The target was an ankyrin repeat protein from Bacillota, or possibly a single domain of it.

Target sequence: MMFMNDTIKTINHKIQEMSFEDLRLICTKHSIDISDGNLNAILSLIKNNPSTIMFADYHPIIYIQILNKLDDNILNIFKPLIEKDYLMHDIKKLCKIN

Starting binder, a nanobody: QVQLVESGGGSVQAGGSLRLSCAASGSTSSILSVGWFRQAPGKEREGVAALYTKFDITYYANSVKGRFTVSLDNAKNTVYLQMNSLKPEDTALYYCAAGRRVSDKPLRPENYDYWGQGTQVTVSA

Structure prediction before any mutation:
């Protein structure tokens, strides 16, 4: 089974390098304003298990984590970035030189 | 630009009801959140209720939960605040606000771009 091909490794690397400010700019681009504490919590969830935003079958995992660690309001406003692939699209643009 | 005009304020005895309206005009398709705020003399403006237009999700200050209901009529570009079981402490100038962003702090006035002039609500004991 191949868990880490070159493209997946590159995306994982960019997710690990994504700063708090990068995630805030992505949210701002999509007209979403999340407080610093809540956004840091979301960033940590993403970095701890990047597959939850990379693969649609795993999206429910981070949805449950956001609901449990934060609340349903945060989930409702952030979920569209993941569900509609906006977050991954913007992360891939950070890799655009490749 | 967006213009907001509130109406429906007035005087009522405690226990009564009022419905406030906020008519929006202009570039209303850019509006992602609407809120109702109030300011009593000598107090800071406080958030009362809010609605995310895209998600049909509502928020209320603890002091008004169960008594106030915010709603949106998209066909009329109008937001309502139904106020039931009114108390003297609800006496305030009520403002409608609209924002171009969705915030996790929807009752904070800093998160809103456009404001109406306000409509007075007075609740007598």
């Amino acid at each position: 089974m191949m868990f880490m091909n070159d493209t997946i490794k590159t995306i994982n690397h960019k997710i690990q390098e994504m700063s708090f400010e990068d995630l805030r700019l992505i949210c701002t681009k999509h007209s979403i304003d999340i407080s610093d504490g809540n956004l840091n919590a979301i960033l940590s969830l993403i970095k701890n298990n990047p597959s939850t935003i990379m693969f649609a079958d795993y999206h429910p995992i981070i949805y449950i984590q956001i609901l449990n660690k934060l609340d349903d309001n945060i989930l409702n406003i952030f979920k569209p970035l993941i569900e509609k692939d906006y977050l991954m699209h913007d992360i891939k643009k950070l890799c655009k030189i490749n | 630009q967006v213009q907001l005009v509130e109406s429906g304020g007035g005087s009522v005895q405690a226990g009564g009801s009022l419905r406030l309206s906020c008519a929006a005009s202009g570039s209303t398709s850019s509006i992602l959140s609407v809120g109702w705020f109030r300011q009593a003399p000598g107090k800071e403006r406080e958030g009362v209720a809010a609605l995310y237009t895209k998600f049909d999700i509502t928020y209320y200050a603890n002091s008004v939960k169960g008594r106030f209901t915010v709603s949106l009529d998209n066909a009329k570009n109008t937001v309502y605040l139904q106020m039931n079981s009114l108390k003297p402490e609800d006496t305030a100038l009520y403002y409608c606000a609209a924002g171009r962003r969705v915030s996790d702090k929807p009752l904070r006035p800093e998160n809103y771009d456009y404001w109406g002039q306000g409509t007075q609500v007075t609740v007598s004991a």

Numbering runs sequentially along each chain, with no antibody scheme. The site comprised a target loop, S31 to S35, and the helical residues T28, N38, N73, I74, N76 and I77. The starting binder met the loop with CDR3 and the later helical residues mainly with CDR2. All structures and effects of edits were computed, not measured. Every edit below was made to the binder, starting from the running best.

## Variant 1: position 102

With V to L at position 102, the predicted interaction kept about the strength of the running best. In CDR3, both residues made main-chain hydrogen bonds with target S31 and D33 and packed against target I77. Those bonds need no particular side chain, and the extra carbon found no new partner. The edit was not kept.

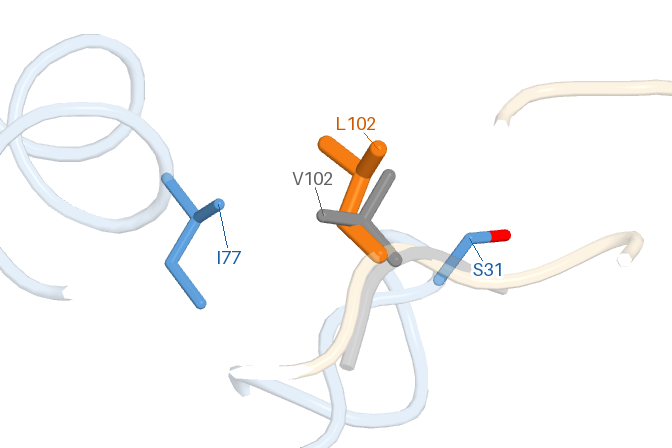
V to L at position 102 beside target S31 and I77, with the old side chain gray, the new one orange and target residues blue. These views use one predicted model apiece and draw its polar contacts as dashes; the text goes by what most predictions agree on, which may be fewer bonds.

## Variant 2: position 52

The variant with Y to N at position 52 outperformed the running best in predicted binding. This CDR2 tyrosine had hydrogen-bonded to target N73 and packed against it and I77, whereas asparagine only grazed I77. Meanwhile, binder R101 gained packing and a salt bridge with target D33. Removing the ring may have let CDR3 settle more favorably. The edit was carried forward.

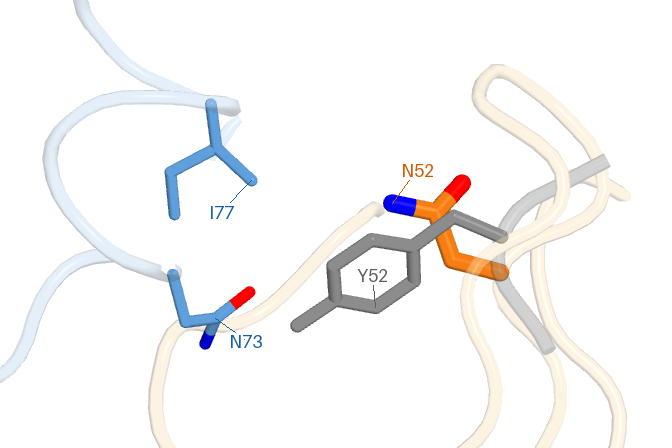
Y to N at position 52, with target N73 and I77.

## Variant 3: positions 101, 102 and 111

Together, R to F at position 101, V to L at position 102 and N to T at position 111 were predicted to strengthen binding. Phenylalanine gave up arginine's salt bridge but spread across target T28, S31, I32 and D33, where arginine had covered only S31 and D33. Binder L102 kept valine's contacts, and T111 newly brushed target D33. Binder S103 also gained a main-chain hydrogen bond to target N73, and D104 reached target I74. The ring's broad packing was a plausible cause, though it was not isolated. All three edits were kept.

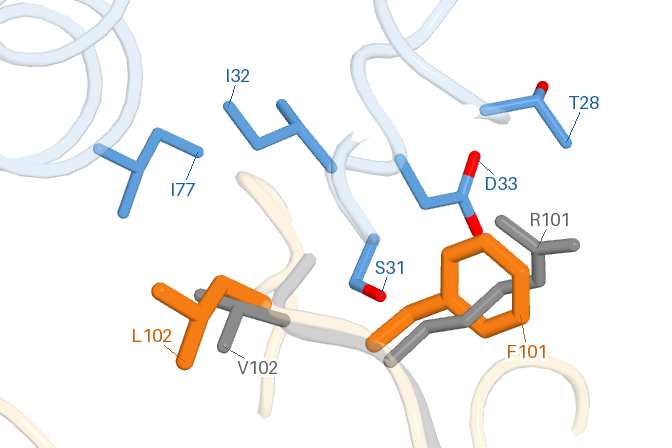
V to L at position 102 and R to F at position 101, with target T28, S31, I32, D33 and I77.

## Variant 4: positions 57 and 104

After I to L at position 57 and D to E at position 104, predicted affinity fell sharply. Either residue at 57, in CDR2, packed against target N76. Binder D104 had paired main chains with target D33, packed against I34, S35 and I74, and hydrogen-bonded to S35 and N38. Glutamate retained all this and added a main-chain bond to target N73, so the contacts did not explain the loss. Its extra length may have strained the fit. Both edits were dropped.

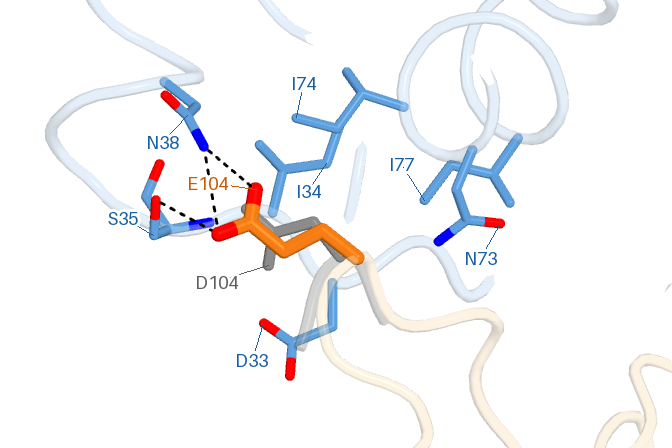
D to E at position 104, with target D33, I34, S35, N38, N73, I74 and I77.

## Variant 5: positions 32, 57 and 104

The variant with L to Y at position 32, I to K at position 57 and D to G at position 104 was predicted to associate far less readily than the running best. No reliable bound arrangement emerged. Previously, binder L32 in CDR1 had grazed target S31, and I57 had rested on target N76. Glycine removed the carboxylate that bonded to target S35 and N38, a likely but unisolated cause. None of the edits was kept.

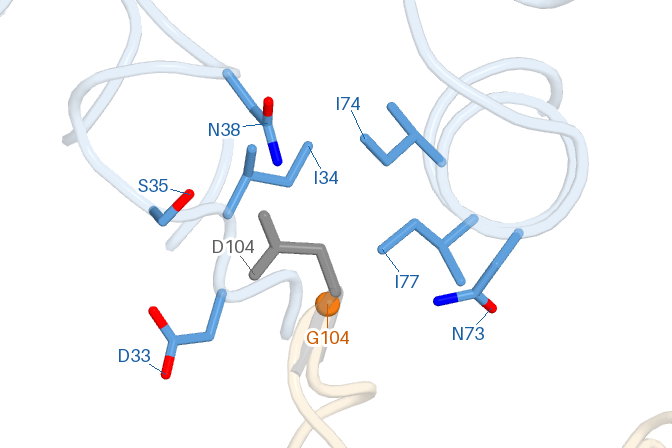
D to G at position 104, laid onto the earlier design's pose, with target D33, I34, S35, N38, N73, I74 and I77.

## Variant 6: positions 99 and 105

With G to S at position 99 and K to R at position 105, the modelled interaction gained strength over the running best. Neither residue at 99 made steady contact with the target. At 105, arginine packed against target S35, which lysine had only skimmed. The broader guanidinium group may have helped, or serine may have stiffened CDR3. Both edits were carried forward.

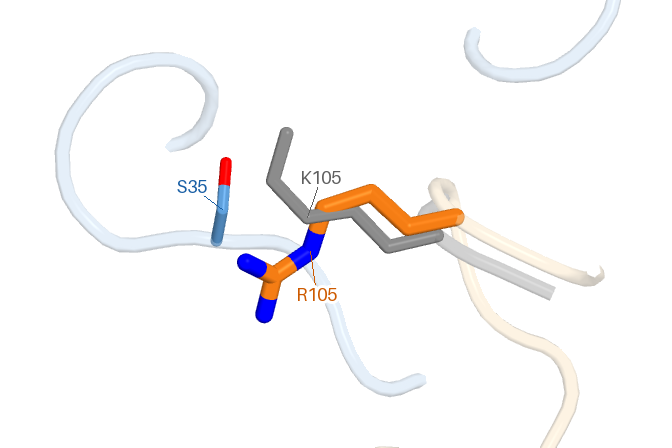
K to R at position 105, with target S35.

## Variant 7: positions 55, 102 and 111

Combining F to Y at position 55, L to Y at position 102 and T to N at position 111 gave predicted binding far below the running best. In CDR2, binder Y55 packed against target P80, where phenylalanine had lightly touched N76 and P80. Binder Y102 kept the main-chain bonds and the contact with target I77, and position 111 still brushed target D33. The contacts offered no clear explanation, although a ring at 102 may have been too bulky. The edits were discarded.

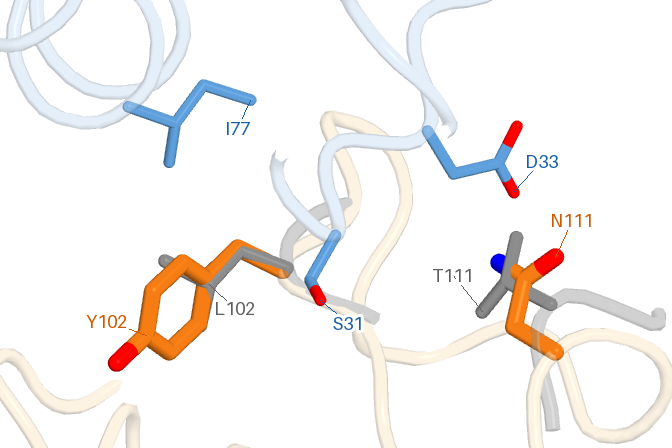
L to Y at position 102 and T to N at position 111, with target S31, D33 and I77.

## Variant 8: positions 57, 106 and 111

On this prediction, I to L at position 57, P to R at position 106 and T to A at position 111 would weaken binding. Binder L57 loosened its contact with target N76, and A111 lost touch with target D33. Binder R106 packed against and hydrogen-bonded to target N73, which proline had only grazed, and S103 gained a bond to the target D33 main chain. Losing proline's rigidity in CDR3 may have offset these additions. None of the edits was kept.

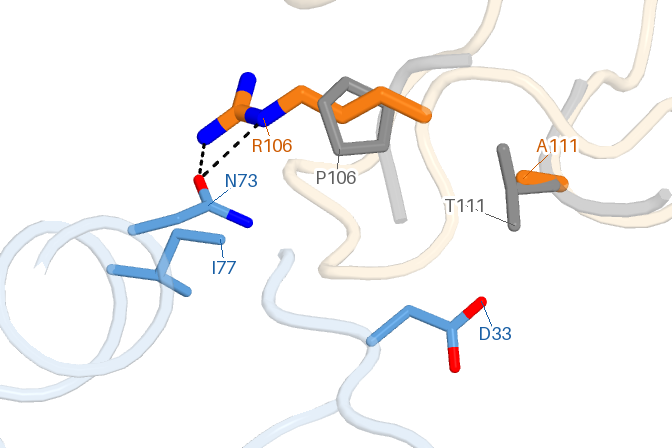
P to R at position 106 and T to A at position 111, with target D33, N73 and I77.

## Variant 9: position 55

For F to N at position 55, predicted affinity went up. Phenylalanine had made only glancing contact with target N76 and P80, and asparagine made no steady contact, so no new interaction explained the gain. A small polar residue may have suited this edge better than a poorly buried ring. The edit was carried forward, and in this design binder R105 also formed a salt bridge with target D33.

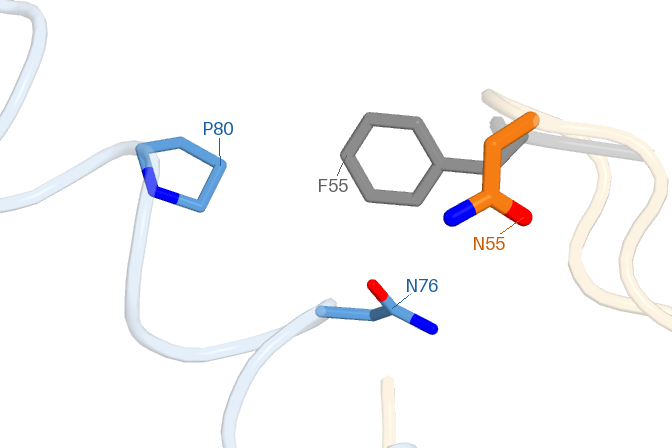
F to N at position 55, with target N76 and P80.

## Variant 10: position 103

The variant with S to H at position 103 was predicted to associate about as readily as the running best. Histidine kept serine's main-chain bond to target N73 and added packing and a hydrogen bond with target D33. Binder D104 gained a main-chain bond to target N73, but R105 lost its salt bridge. One partner for target D33 had apparently replaced another. Serine stayed.

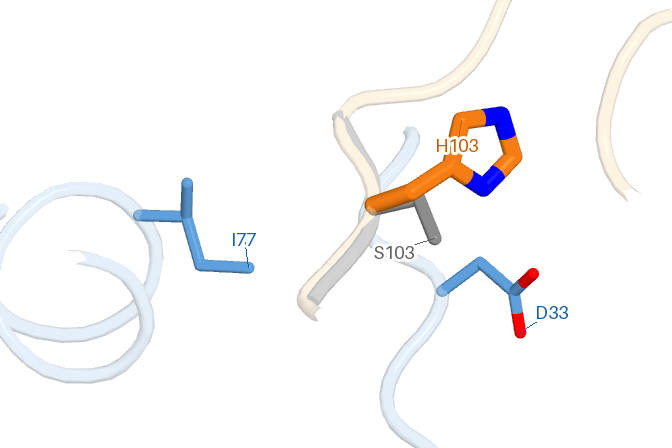
S to H at position 103, with target D33 and I77.

## Variant 11: position 103

With S to W at position 103, the predicted interaction lost much of its strength. As with histidine, binder residues 103 and 104 bonded to target N73, and R105 lost its salt bridge. Tryptophan, however, packed against target D33 without hydrogen-bonding to it, probably crowding the carboxylate while offering no polar compensation. The edit was dropped.

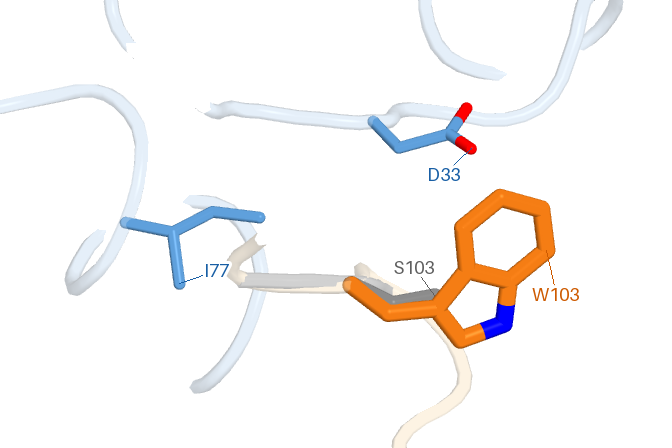
S to W at position 103, with target D33 and I77.

## Variant 12: positions 101 and 105

The variant with F to S at position 101 and R to V at position 105 greatly underperformed the running best in predicted binding. Serine only skimmed target S31 and D33, giving up the ring's broad packing. Valine lost both the salt bridge to target D33 and the packing on S35, merely brushing N73. Binder D104 gained a main-chain bond to target N73, apparently too little to compensate. Neither edit was kept.

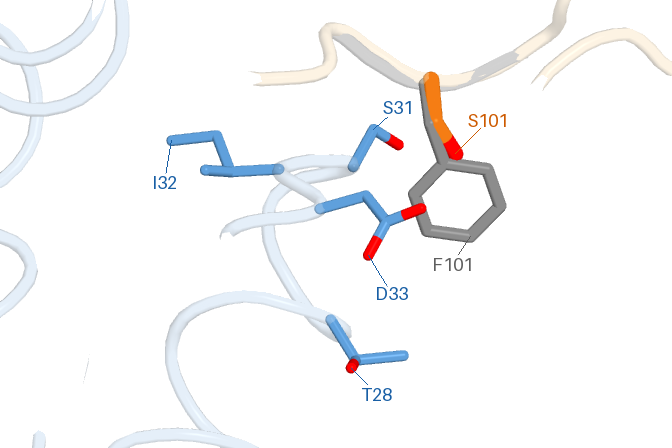
F to S at position 101, with target T28, S31, I32 and D33.

## Variant 13: position 104

On its own, D to Y at position 104 was predicted to make binding far weaker, and no dependable complex could be modelled. A large ring probably could not fit where aspartate had nestled against target I34, S35 and I74, nor reproduce its bonds to S35 and N38. With the glutamate and glycine variants, this suggested a need for both short reach and hydrogen-bond acceptors. Aspartate stayed.

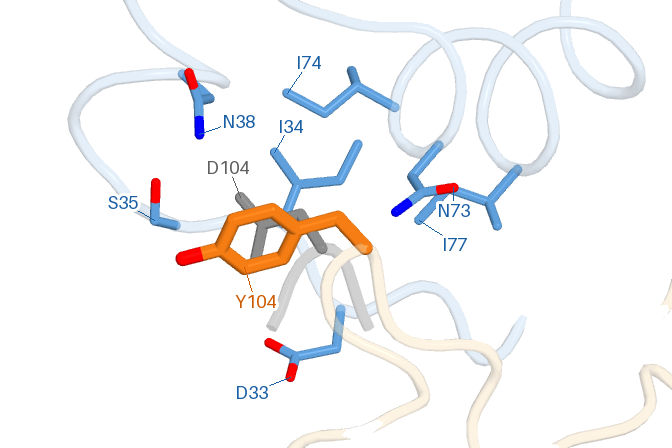
D to Y at position 104, with target D33, I34, S35, N38, N73, I74 and I77.

## Variant 14: position 59

After Y to I at position 59, predicted affinity stayed about the same. This CDR2 tyrosine had both packed against and hydrogen-bonded to target N73, and isoleucine kept only the packing. The bond seemed to contribute little, perhaps because water could replace it. The edit was not adopted.

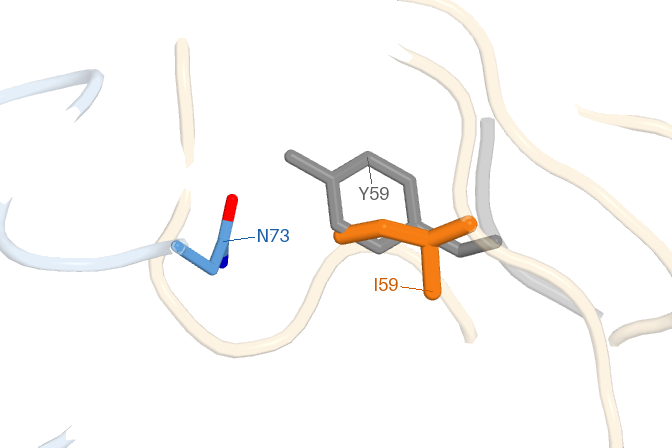
Y to I at position 59, with target N73.

## Variant 15: position 101

The variant with F to L at position 101 was predicted to associate less readily than the running best. Leucine still packed against target S31 and D33 but no longer against T28 and I32. Hydrophobicity alone therefore seemed insufficient, and the ring's breadth appeared to matter. Phenylalanine stayed.

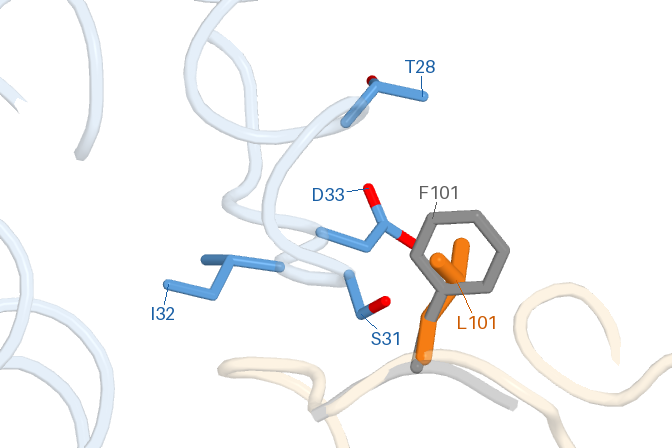
F to L at position 101, with target T28, S31, I32 and D33.

## Variant 16: positions 32 and 105

With L to S at position 32 and R to H at position 105, the modelled interaction lost strength against the running best. Either residue at 32 only grazed target S31. Histidine, shorter than arginine and mostly uncharged, lost the salt bridge to target D33 and just brushed S35, N38 and N73, making it the likelier cause. Both edits were dropped.

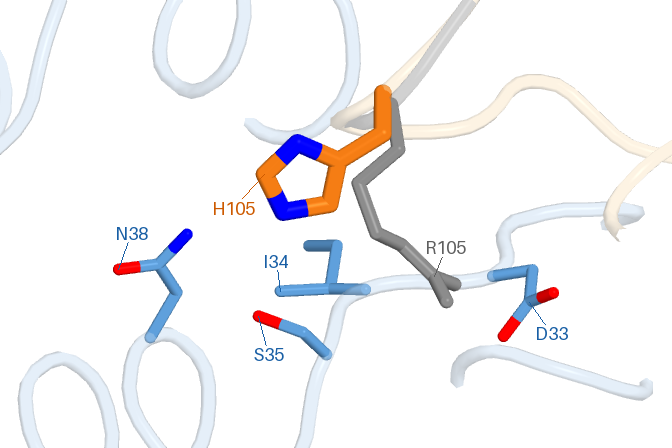
R to H at position 105, with target D33, I34, S35 and N38.

## Variant 17: position 103

Predicted binding of the variant with S to K at position 103 paralleled the running best. Lysine formed a salt bridge with target D33 while binder R105 lost its own. The main-chain bond to target N73 remained, and binder D104 added another. As with histidine, this looked like an even exchange. The edit was not kept.

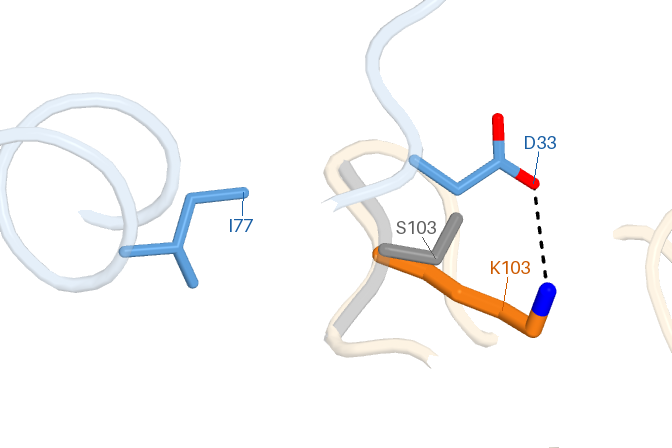
S to K at position 103, with target D33 and I77.

## What the predictions favored

The best design was variant 9, which carried N52, N55, S99, F101, L102, R105 and T111. Its interface was modelled with confidence, and its predicted binding was far stronger than that of the starting binder.

Final sequence: QVQLVESGGGSVQAGGSLRLSCAASGSTSSILSVGWFRQAPGKEREGVAALNTKNDITYYANSVKGRFTVSLDNAKNTVYLQMNSLKPEDTALYYCAASRFLSDRPLRPETYDYWGQGTQVTVSA

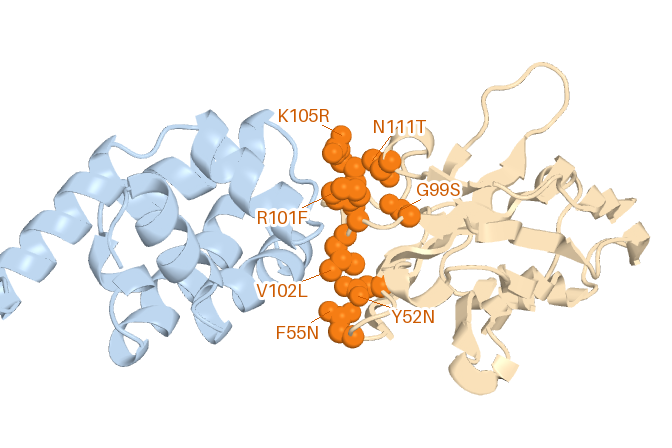
The whole final complex, with the target pale blue, the binder pale orange and side chains that differ from the start as orange spheres.

Binder residues 101 to 105 carried the interface, pairing main chains with the target loop. The predictions favored a broad aromatic ring at 101, across target T28 and S31 to D33, and valine or leucine at 102, against target I77. They favored aspartate at 104, bonded to target S35 and N38, and arginine at 105, reaching target D33 and S35. Position 103 accepted serine, or a residue that could take over the polar contact with target D33. In CDR2, asparagine was preferred to aromatic rings at 52 and 55, while either tyrosine or isoleucine served at 59.

The predictions argued against replacing D104, shrinking F101 or placing tryptophan at 103. Less certainly, because those edits came with others, they also disfavored tyrosine at 102, a short uncharged residue at 105 and the loss of P106.